Mutating a nanobody against a dienelactone hydrolase domain-containing protein

The starting design was a 118-residue nanobody that did not sit anywhere on its target, a dienelactone hydrolase domain-containing protein, with confidence. All structures and binding outcomes here are computed predictions, untested by experiment.

Target sequence: MGSDISLTTPDNFKLGAYIAEPAGPPKGAVVVIQEIFGVNSHIREVTDGYAQAGYWAIAPKIFDRIEADIELGYTESDMGTGIELAFQKLDMQQTLADLQVAINEAGKHGKVGVVGYCFGGLLTWLSSCQLEGVAAASSYYGGGVAGQLDNTPKCPVIFHFGELDVHIPMSDVEAVKAAQPDSPVYVYAADHGFNCDHRESYNEAASKLALQRTLDHFASHLTA

Starting nanobody: QVKLEESGGGLVQAGGSLRLSCAASGSDVRLDLSGWFRQAPGKEREFVADIFFPSGRTYYADSVKGRFTIYRDNYKNTVYLQMNSLKPEDTAVYYCNAFSYSGMRLYWGQGTQVTVSS

Co-folded model of the target and the binder:
């Protein structure tokens, strides 16, 4: 079980974050970027998992600019609310600036990896390209990554996509592979959101394999 | 790119019906979710109903359940809101939206006024 902290941004905003600490000295640090549902119970569990793997882990509450401590479930009403928050109300430049604050905090504990899911998968890609202090990135089913391929990553990046993803066609995945030939792109027999064990789309085999590949990636780049 | 065009608003007496339409045009981008929101003067915009295109699953705000029906014409790329048993408190500007996960883009219409008189 982790705890909540507050980060002060350069413009004096108090950005909330959930942190989870490893039992011993950190191997490195991991920034976990939420989906469109806030830092909810699923994202806290994911963050705890990286701490259990030996990393100092932080999930910044990127919706706090709109309203503090938003936590959504997975109903259709929650989906509509989350889409509005992420795509109508958030400012992308401000969100990236707030992520930089979380990355800087994580950097106090070692080399920093970034991992994110869905919306957070897009933000993970953008963080690897536009932010400083990211040593490795792992992007899960990031809708919109295919539209951001004019960016160049500053660190090693891996991608995880579902072959059966109803929202991300394989043509987008092929565009990512073509634009990023040196970045592994893993494809699973799974739908969008295959890592979320709170949803029907959960696919245990894909989730476990993607996690192992992410941990191997972080071990290679955060501990060296 | 994607353009959403609402129609069907107007003035109606309490107990009456209206059907709102939201037609999408201007792109081959696959849309995944579409819905209706409304905003009365001096109030925050509130959710009314949505439809998830892959499954056809719908959801409604409690205030409109049983009176409003959202449905899609796949053929015409149009989403409808059938509003029955209208009440004065349904008076608002109604906005449609649509979201594409592939583009990570949310599109909004310009709104259509619905006025329900006593």
């Amino acid at each position: 079980m982790g705890s909540d902290i507050s980060l002060t941004t350069p413009d004096n905003f108090k950005l909330g974050a959930y942190i989870a600490e490893p039992a011993g000295p950190p191997k490195g640090a991991v920034v976990v970027i939420q989906e469109i549902f806030g830092v909810n119970s699923h994202i806290r569990e994911v963050t705890d998992g990286y701490a259990q793997a030996g990393y100092w882990a932080i999930a910044p509450k990127i919706f706090d600019r709109i309203e503090a401590d938003i936590e959504l479930g997975y109903t259709e009403s929650d989906m509509g609310t989350g889409i509005e928050l992420a795509f109508q109300k958030l400012d992308m430049q401000q969100t990236l600036a707030d992520l930089q604050v979380a990355i800087n905090e994580a950097g106090k504990h070692g080399k920093v990896g970034v991992v994110g899911y869905c919306f957070g998968g897009l933000l993970t890609w953008l963080s690897s390209c536009q932010l400083e202090g990211v040593a490795a990135a792992s992007s899960y089913y990031g809708g919109g990554v295919a539209g951001q391929l004019d960016n160049t990553p500053k660190c090693p990046v891996i991608f995880h996509f579902g072959e059966l993803d109803v929202h991300i066609p394989m043509s987008d995945v092929e565009a990512v592979k073509a634009a990023q030939p040196d970045s592994p792109v893993y494809v699973y027999a799974a739908d969008h959101g295959f890592n979320c064990d709170h949803r029907e789309s959960y696919n245990e085999a894909a989730s476990k394999l993607a996690l192992q590949r992410t941990l191997d990636h972080f071990a290679s780049h955060l501990t060296a | 790119q994607v353009k959403l065009e609402e129609s069907g608003g107007g003035l109606v007496q309490a107990g009456g019906s209206l059907r709102l339409s939201c037609a999408a045009s201007g792109s081959d981008v696959r849309l995944d979710l579409s819905g209706w929101f409304r905003q009365a003067p001096g109030k925050e915009r509130e959710f009314v109903a949505d439809i998830f295109f892959p499954s056809g699953r719908t959801y409604y705000a409690d205030s409109v359940k049983g009176r409003f029906t959202i449905y899609r014409d796949n053929y015409k790329n149009t989403v409808y809101l059938q509003m029955n048993s209208l009440k004065p408190e349904d008076t608002a500007v109604y906005y449609c939206n649509a979201f594409s996960y592939s583009g990570m883009r949310l599109y909004w219409g310009q709104g259509t006024q619905v006025t329900v008189s006593s």

Residues are numbered sequentially along each chain, not by an antibody scheme. Every mutation was made in the nanobody, on the best design so far, called the reference.

Design 1. Following Y59L in CDR2 and F99L and L106F in CDR3, the target was predicted to be bound worse than by the starting design. Two aromatic rings became leucines, and a leucine gained a ring. Neither version had a reliable placement, so contacts could not explain the difference.

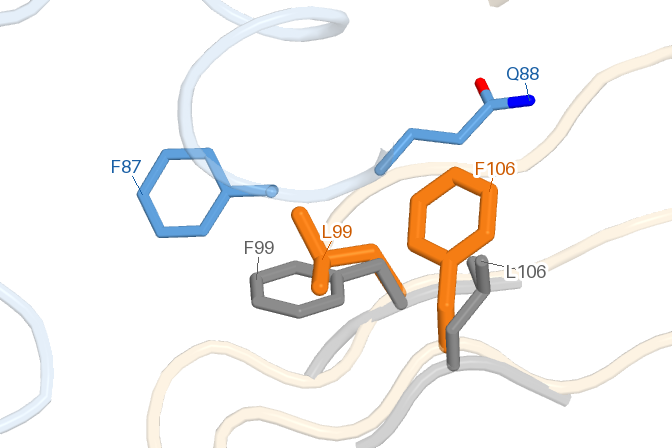
L106F and F99L near target F87 and Q88, with the old binder laid onto the new pose; in close-ups, old side chains are gray, new ones orange and target residues blue. Only one of the repeated predictions is pictured each time, with dashes for its possible hydrogen bonds; a bond that most other predictions lack is treated as absent in the text.

Design 2. Carrying L33R in CDR1, the nanobody formed a weaker predicted interaction than the reference. A hydrophobic side chain became a long, positive one, but the pose remained uncertain, with no identifiable partner for the charge.

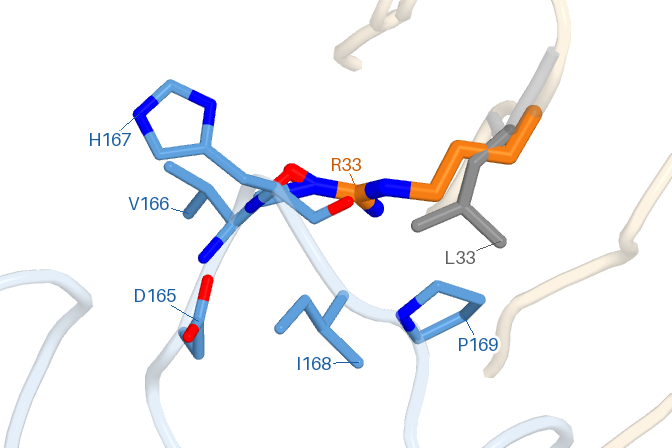
L33R and target residues D165 to P169, with the old binder laid onto the new pose.

Design 3. L33G, Y59S and L106Y versus the reference: the predicted advantage went to the reference. These mutations trimmed side chains in CDR1 and CDR2 and added a ring in CDR3. Again no trustworthy pose emerged.

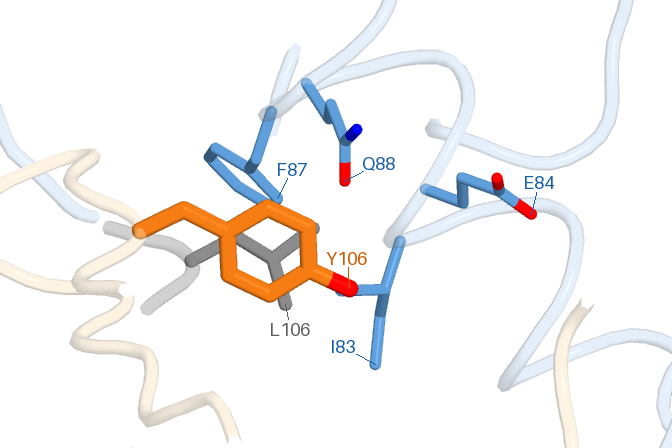
L106Y with target I83, E84, F87 and Q88.

Design 4. Against the reference, D32L, F99H and Y101N likely lost on binding. CDR1 gave up a negative charge, and two CDR3 aromatics became smaller and more polar. With the placement unresolved, no single mutation could be blamed.

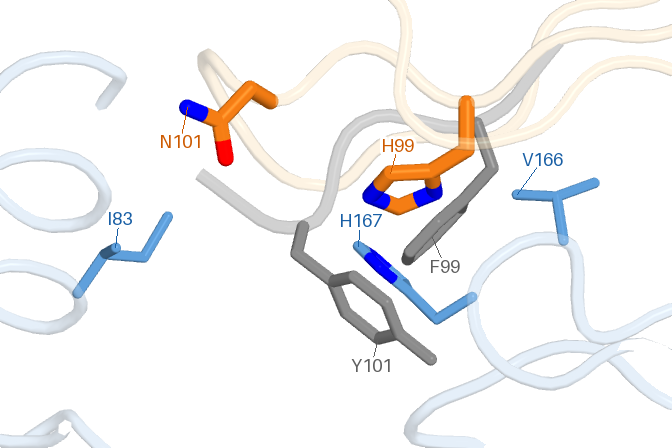
Y101N and F99H near target I83, V166 and H167, with the old binder laid onto the new pose.

Design 5. Predicted binding after L33E, F52W and G103R was weaker. The design added an acid to CDR1, a larger ring to CDR2 and a positive charge to CDR3, without settling into a dependable pose.

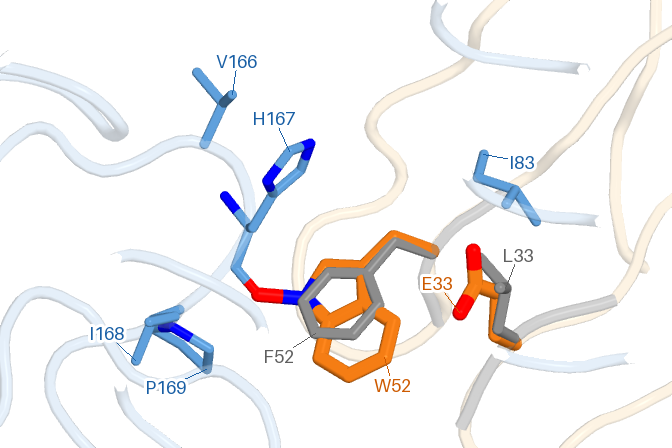
F52W and L33E near target I83 and V166 to P169, with the old binder laid onto the new pose.

Design 6. Following L33F, F52K and M104D, the target was expected to be bound worse. CDR1 gained a ring, while hydrophobic residues in CDR2 and CDR3 became charged. There were still no reliable contacts to interpret, and the starting design remained the reference.

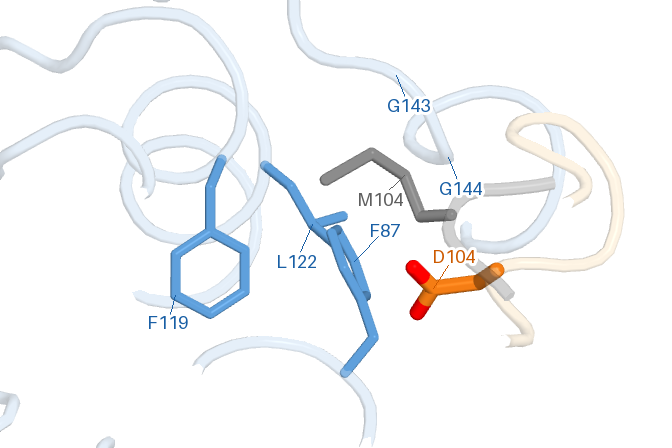
M104D with target F87, F119, L122, G143 and G144.

Design 7. Carrying F52W and P54R in CDR2 and G103R in CDR3, the nanobody formed a stronger predicted interaction. A credible pose now appeared. W52 lay against target E76, M79 and H167 and hydrogen-bonded to E76, something phenylalanine's side chain cannot do. R54 rested on target V166 and hydrogen-bonded to its backbone, while R103 made no lasting contact.

F52W and G103R had also been in design 5, so gaining R54, avoiding E33, or both may have made the difference. All three mutations went into the new reference.

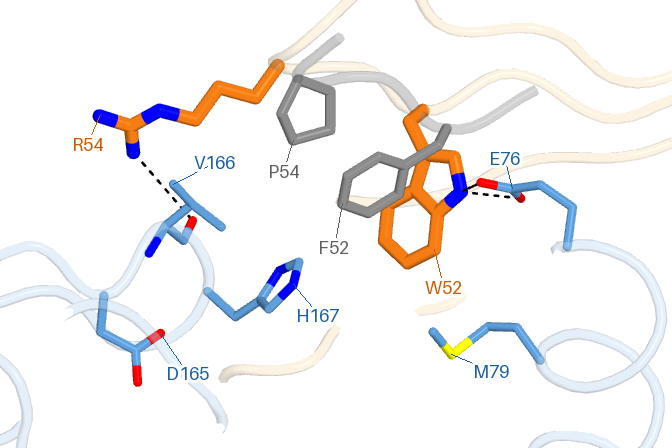
F52W and P54R with target E76, M79, D165, V166 and H167.

Design 8. Y101F versus the reference: the predicted advantage went to the variant. In CDR3, Y101 had leaned on target H167. F101 kept that contact and also reached target I36, M79 and I83. Dropping the hydroxyl plausibly let the ring settle among these hydrophobic side chains.

Elsewhere, nanobody D32 gained a hydrogen bond to target H167, while S55 gained a hydrogen bond and R57 a salt bridge to target E76. Nanobody D50 no longer held its negative charge close to E76, though W52 lost its packing on H167 and L106 on I83. This became the reference.

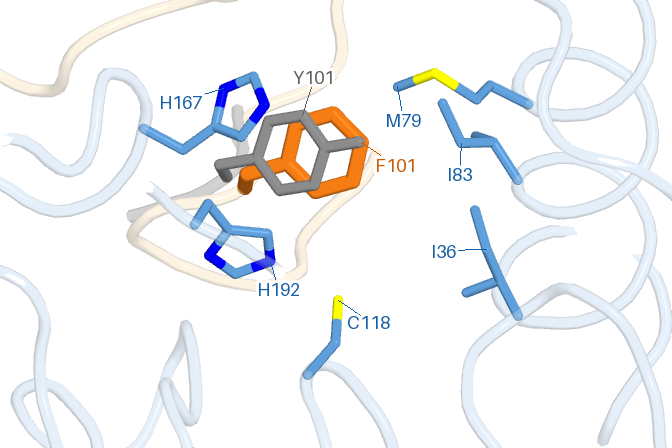
Y101F with target I36, M79, I83, C118, H167 and H192.

Design 9. Against the reference, R57G likely won on binding. In CDR2, R57 had lain along target E76 and formed a salt bridge with it, whereas G57 only grazed it. The lost contacts did not explain the gain. Perhaps glycine eased the loop's shape, and exposed salt bridges often contribute little because water competes for both charges. R57G was carried forward.

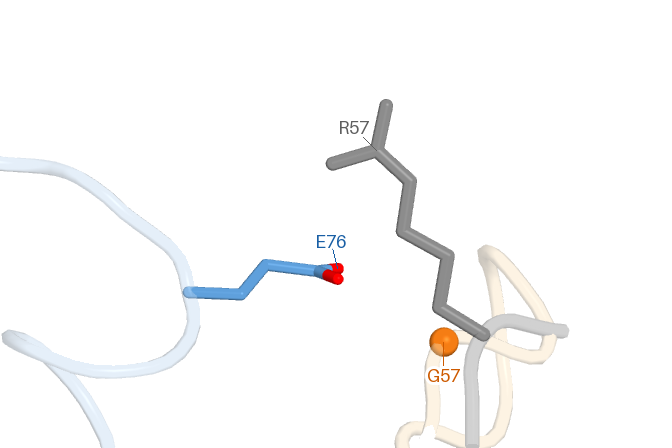
R57G beside target E76.

Design 10. Predicted binding after R30K was about the same. In CDR1, both arginine and lysine hydrogen-bonded to the backbone of target V166, so one long, positive donor apparently stood in for the other. The reference stayed unchanged.

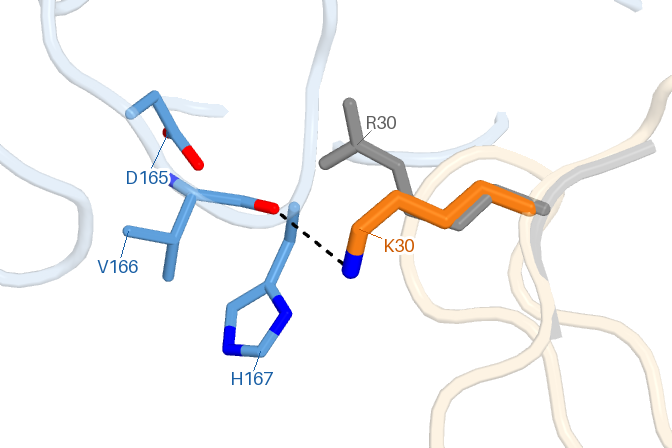
R30K with target D165, V166 and H167.

Design 11. Following R30K, L33Q and S55K, the target was predicted to be bound about as well as by the reference. K30 again kept the bond to the V166 backbone. L33 had only brushed target G80 and I83, and Q33 found no consistent partner. K55 gave up serine's hydrogen bond to target E76, and F101 came off target I83. These losses had no clear net cost, and the mutations were not kept.

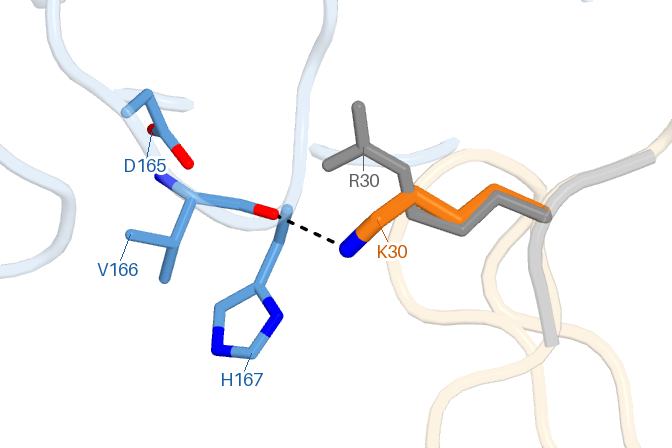
R30K with target D165, V166 and H167.

Design 12. Carrying S55V in CDR2, the nanobody formed a weaker predicted interaction. Valine could not replace serine's hydrogen bond to target E76 and hardly reached it. Nanobody R30 and D32 gained packing on target H167, while framework W108 lost its contact with target Q88.

The missing bond may not be the whole story, since design 11 lost it too and tied. Lysine may have been tolerated for its charge or offset by its companion mutations, whereas valine offered the nearby acid only a nonpolar group. S55 stayed.

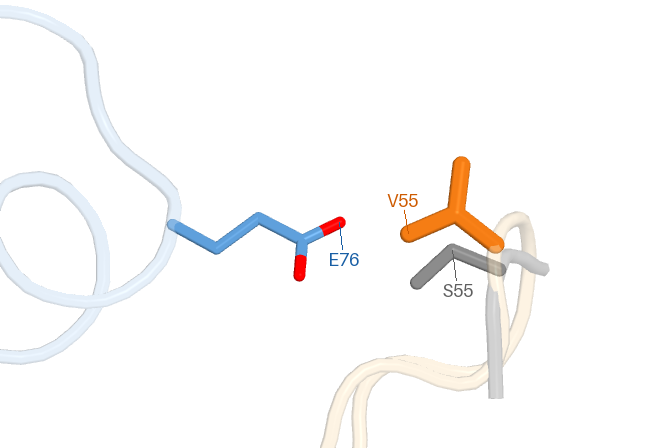
S55V beside target E76.

Design 13. R30N, L33R and R105E versus the reference: the predicted advantage went to the variant. In CDR1, R33 replaced leucine's glancing contacts with a salt bridge to target E84, while N30 gave up the bond to the V166 backbone. CDR3 position 105 had no persistent contact before or after, and nanobody Y59 lost its packing on target S77.

The salt bridge is a tempting explanation, but it was not isolated. L33R alone had fared worse in design 2, so any benefit probably depended on an established pose or on the other mutations. All three entered the reference.

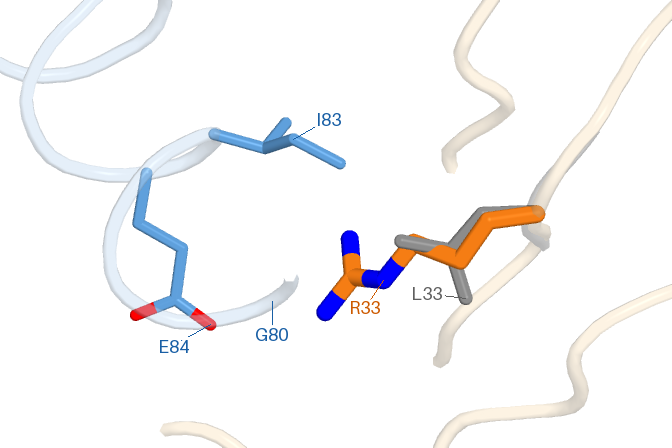
L33R with target G80, I83 and E84.

Design 14. Against the reference, D50S, F101L and L106H likely lost on binding by a wide margin. D50 in CDR2 had scarcely met target G80. In CDR3, however, F101 had packed against target I36, I83 and H167, and L106 against F87 and Q88. The variant no longer had a reliable pose. Shrinking one hydrophobic contact and making another polar may have undermined CDR3, though the individual effects were not separated. The reference stood.

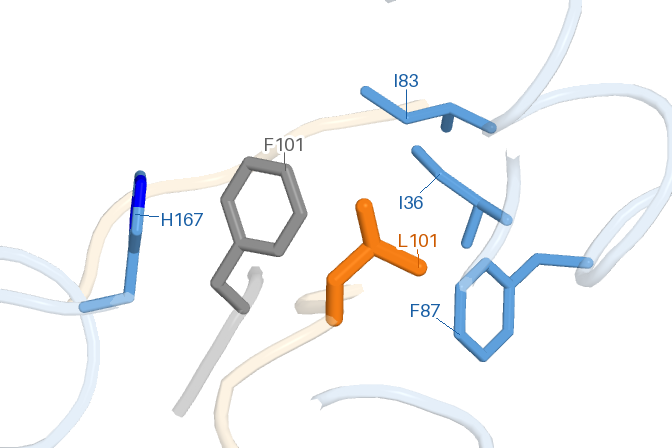
F101L with target I36, I83, F87 and H167.

Design 15. Predicted binding after G57W was far weaker. G57 had sat just within reach of target E76, whereas W57 packed on I83, V166 and H167 in a different pose. The bulky ring may not have fitted the previous arrangement. Glycine's advantage over both arginine and tryptophan suggested that this position benefits from small size or backbone flexibility.

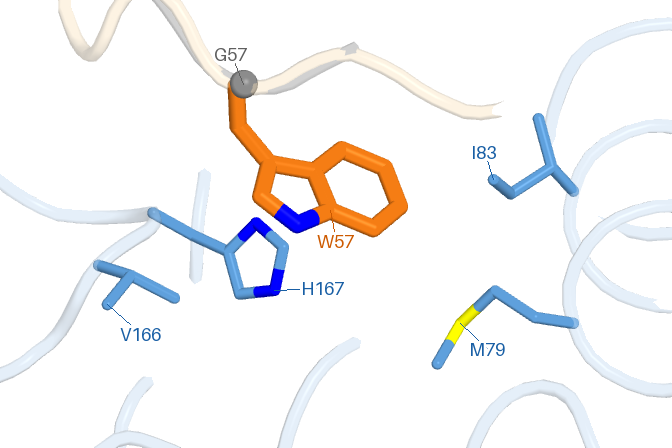
G57W near target M79, I83, V166 and H167, with the old binder laid onto the new pose.

The best overall was design 13, carrying R30N, L33R, F52W, P54R, R57G, Y101F, G103R and R105E. It had a confidently modelled interface and far better predicted binding than the start.

Final nanobody: QVKLEESGGGLVQAGGSLRLSCAASGSDVNLDRSGWFRQAPGKEREFVADIWFRSGGTYYADSVKGRFTIYRDNYKNTVYLQMNSLKPEDTAVYYCNAFSFSRMELYWGQGTQVTVSS

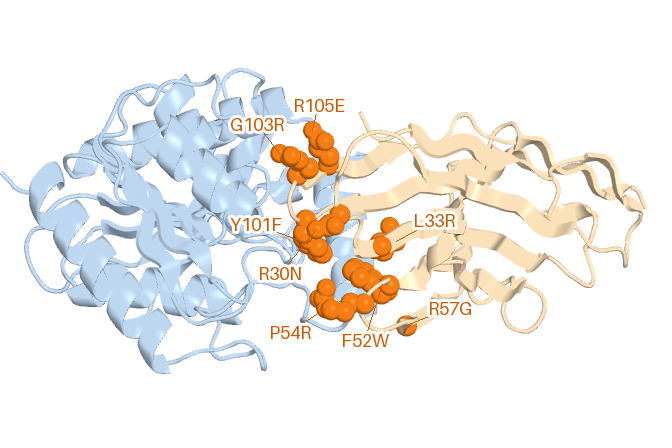
The whole final complex, with the target pale blue, the nanobody pale orange and side chains that differ from the start as orange spheres.

What did this target want? The predictions favored hydrophobic packing along its helical stretch from E76 to Q88 and into neighboring loops. Nanobody W52 covered target E76, M79 and I83, and F101 met I36, I83 and H167, where phenylalanine beat tyrosine. F99 lay on I83 and F87, L106 on F87 and Q88, and M104 reached F87, C118, L122, G143 and G144. Framework F37 and W108 packed on E84 and Q88, and R54 on V166.

Around that core, the predictions favored matched polar partners: hydroxyls at nanobody S55 and Y59 for target E76, a positive R33 for E84, D32 for H167, and a backbone hydrogen bond from S102 to G144. Many of these residues were never varied alone, so their roles rest on modelled contacts. The predictions argued against bulk at nanobody position 57, valine at 55, and changing F101 and L106 together to leucine and histidine, at least alongside D50S.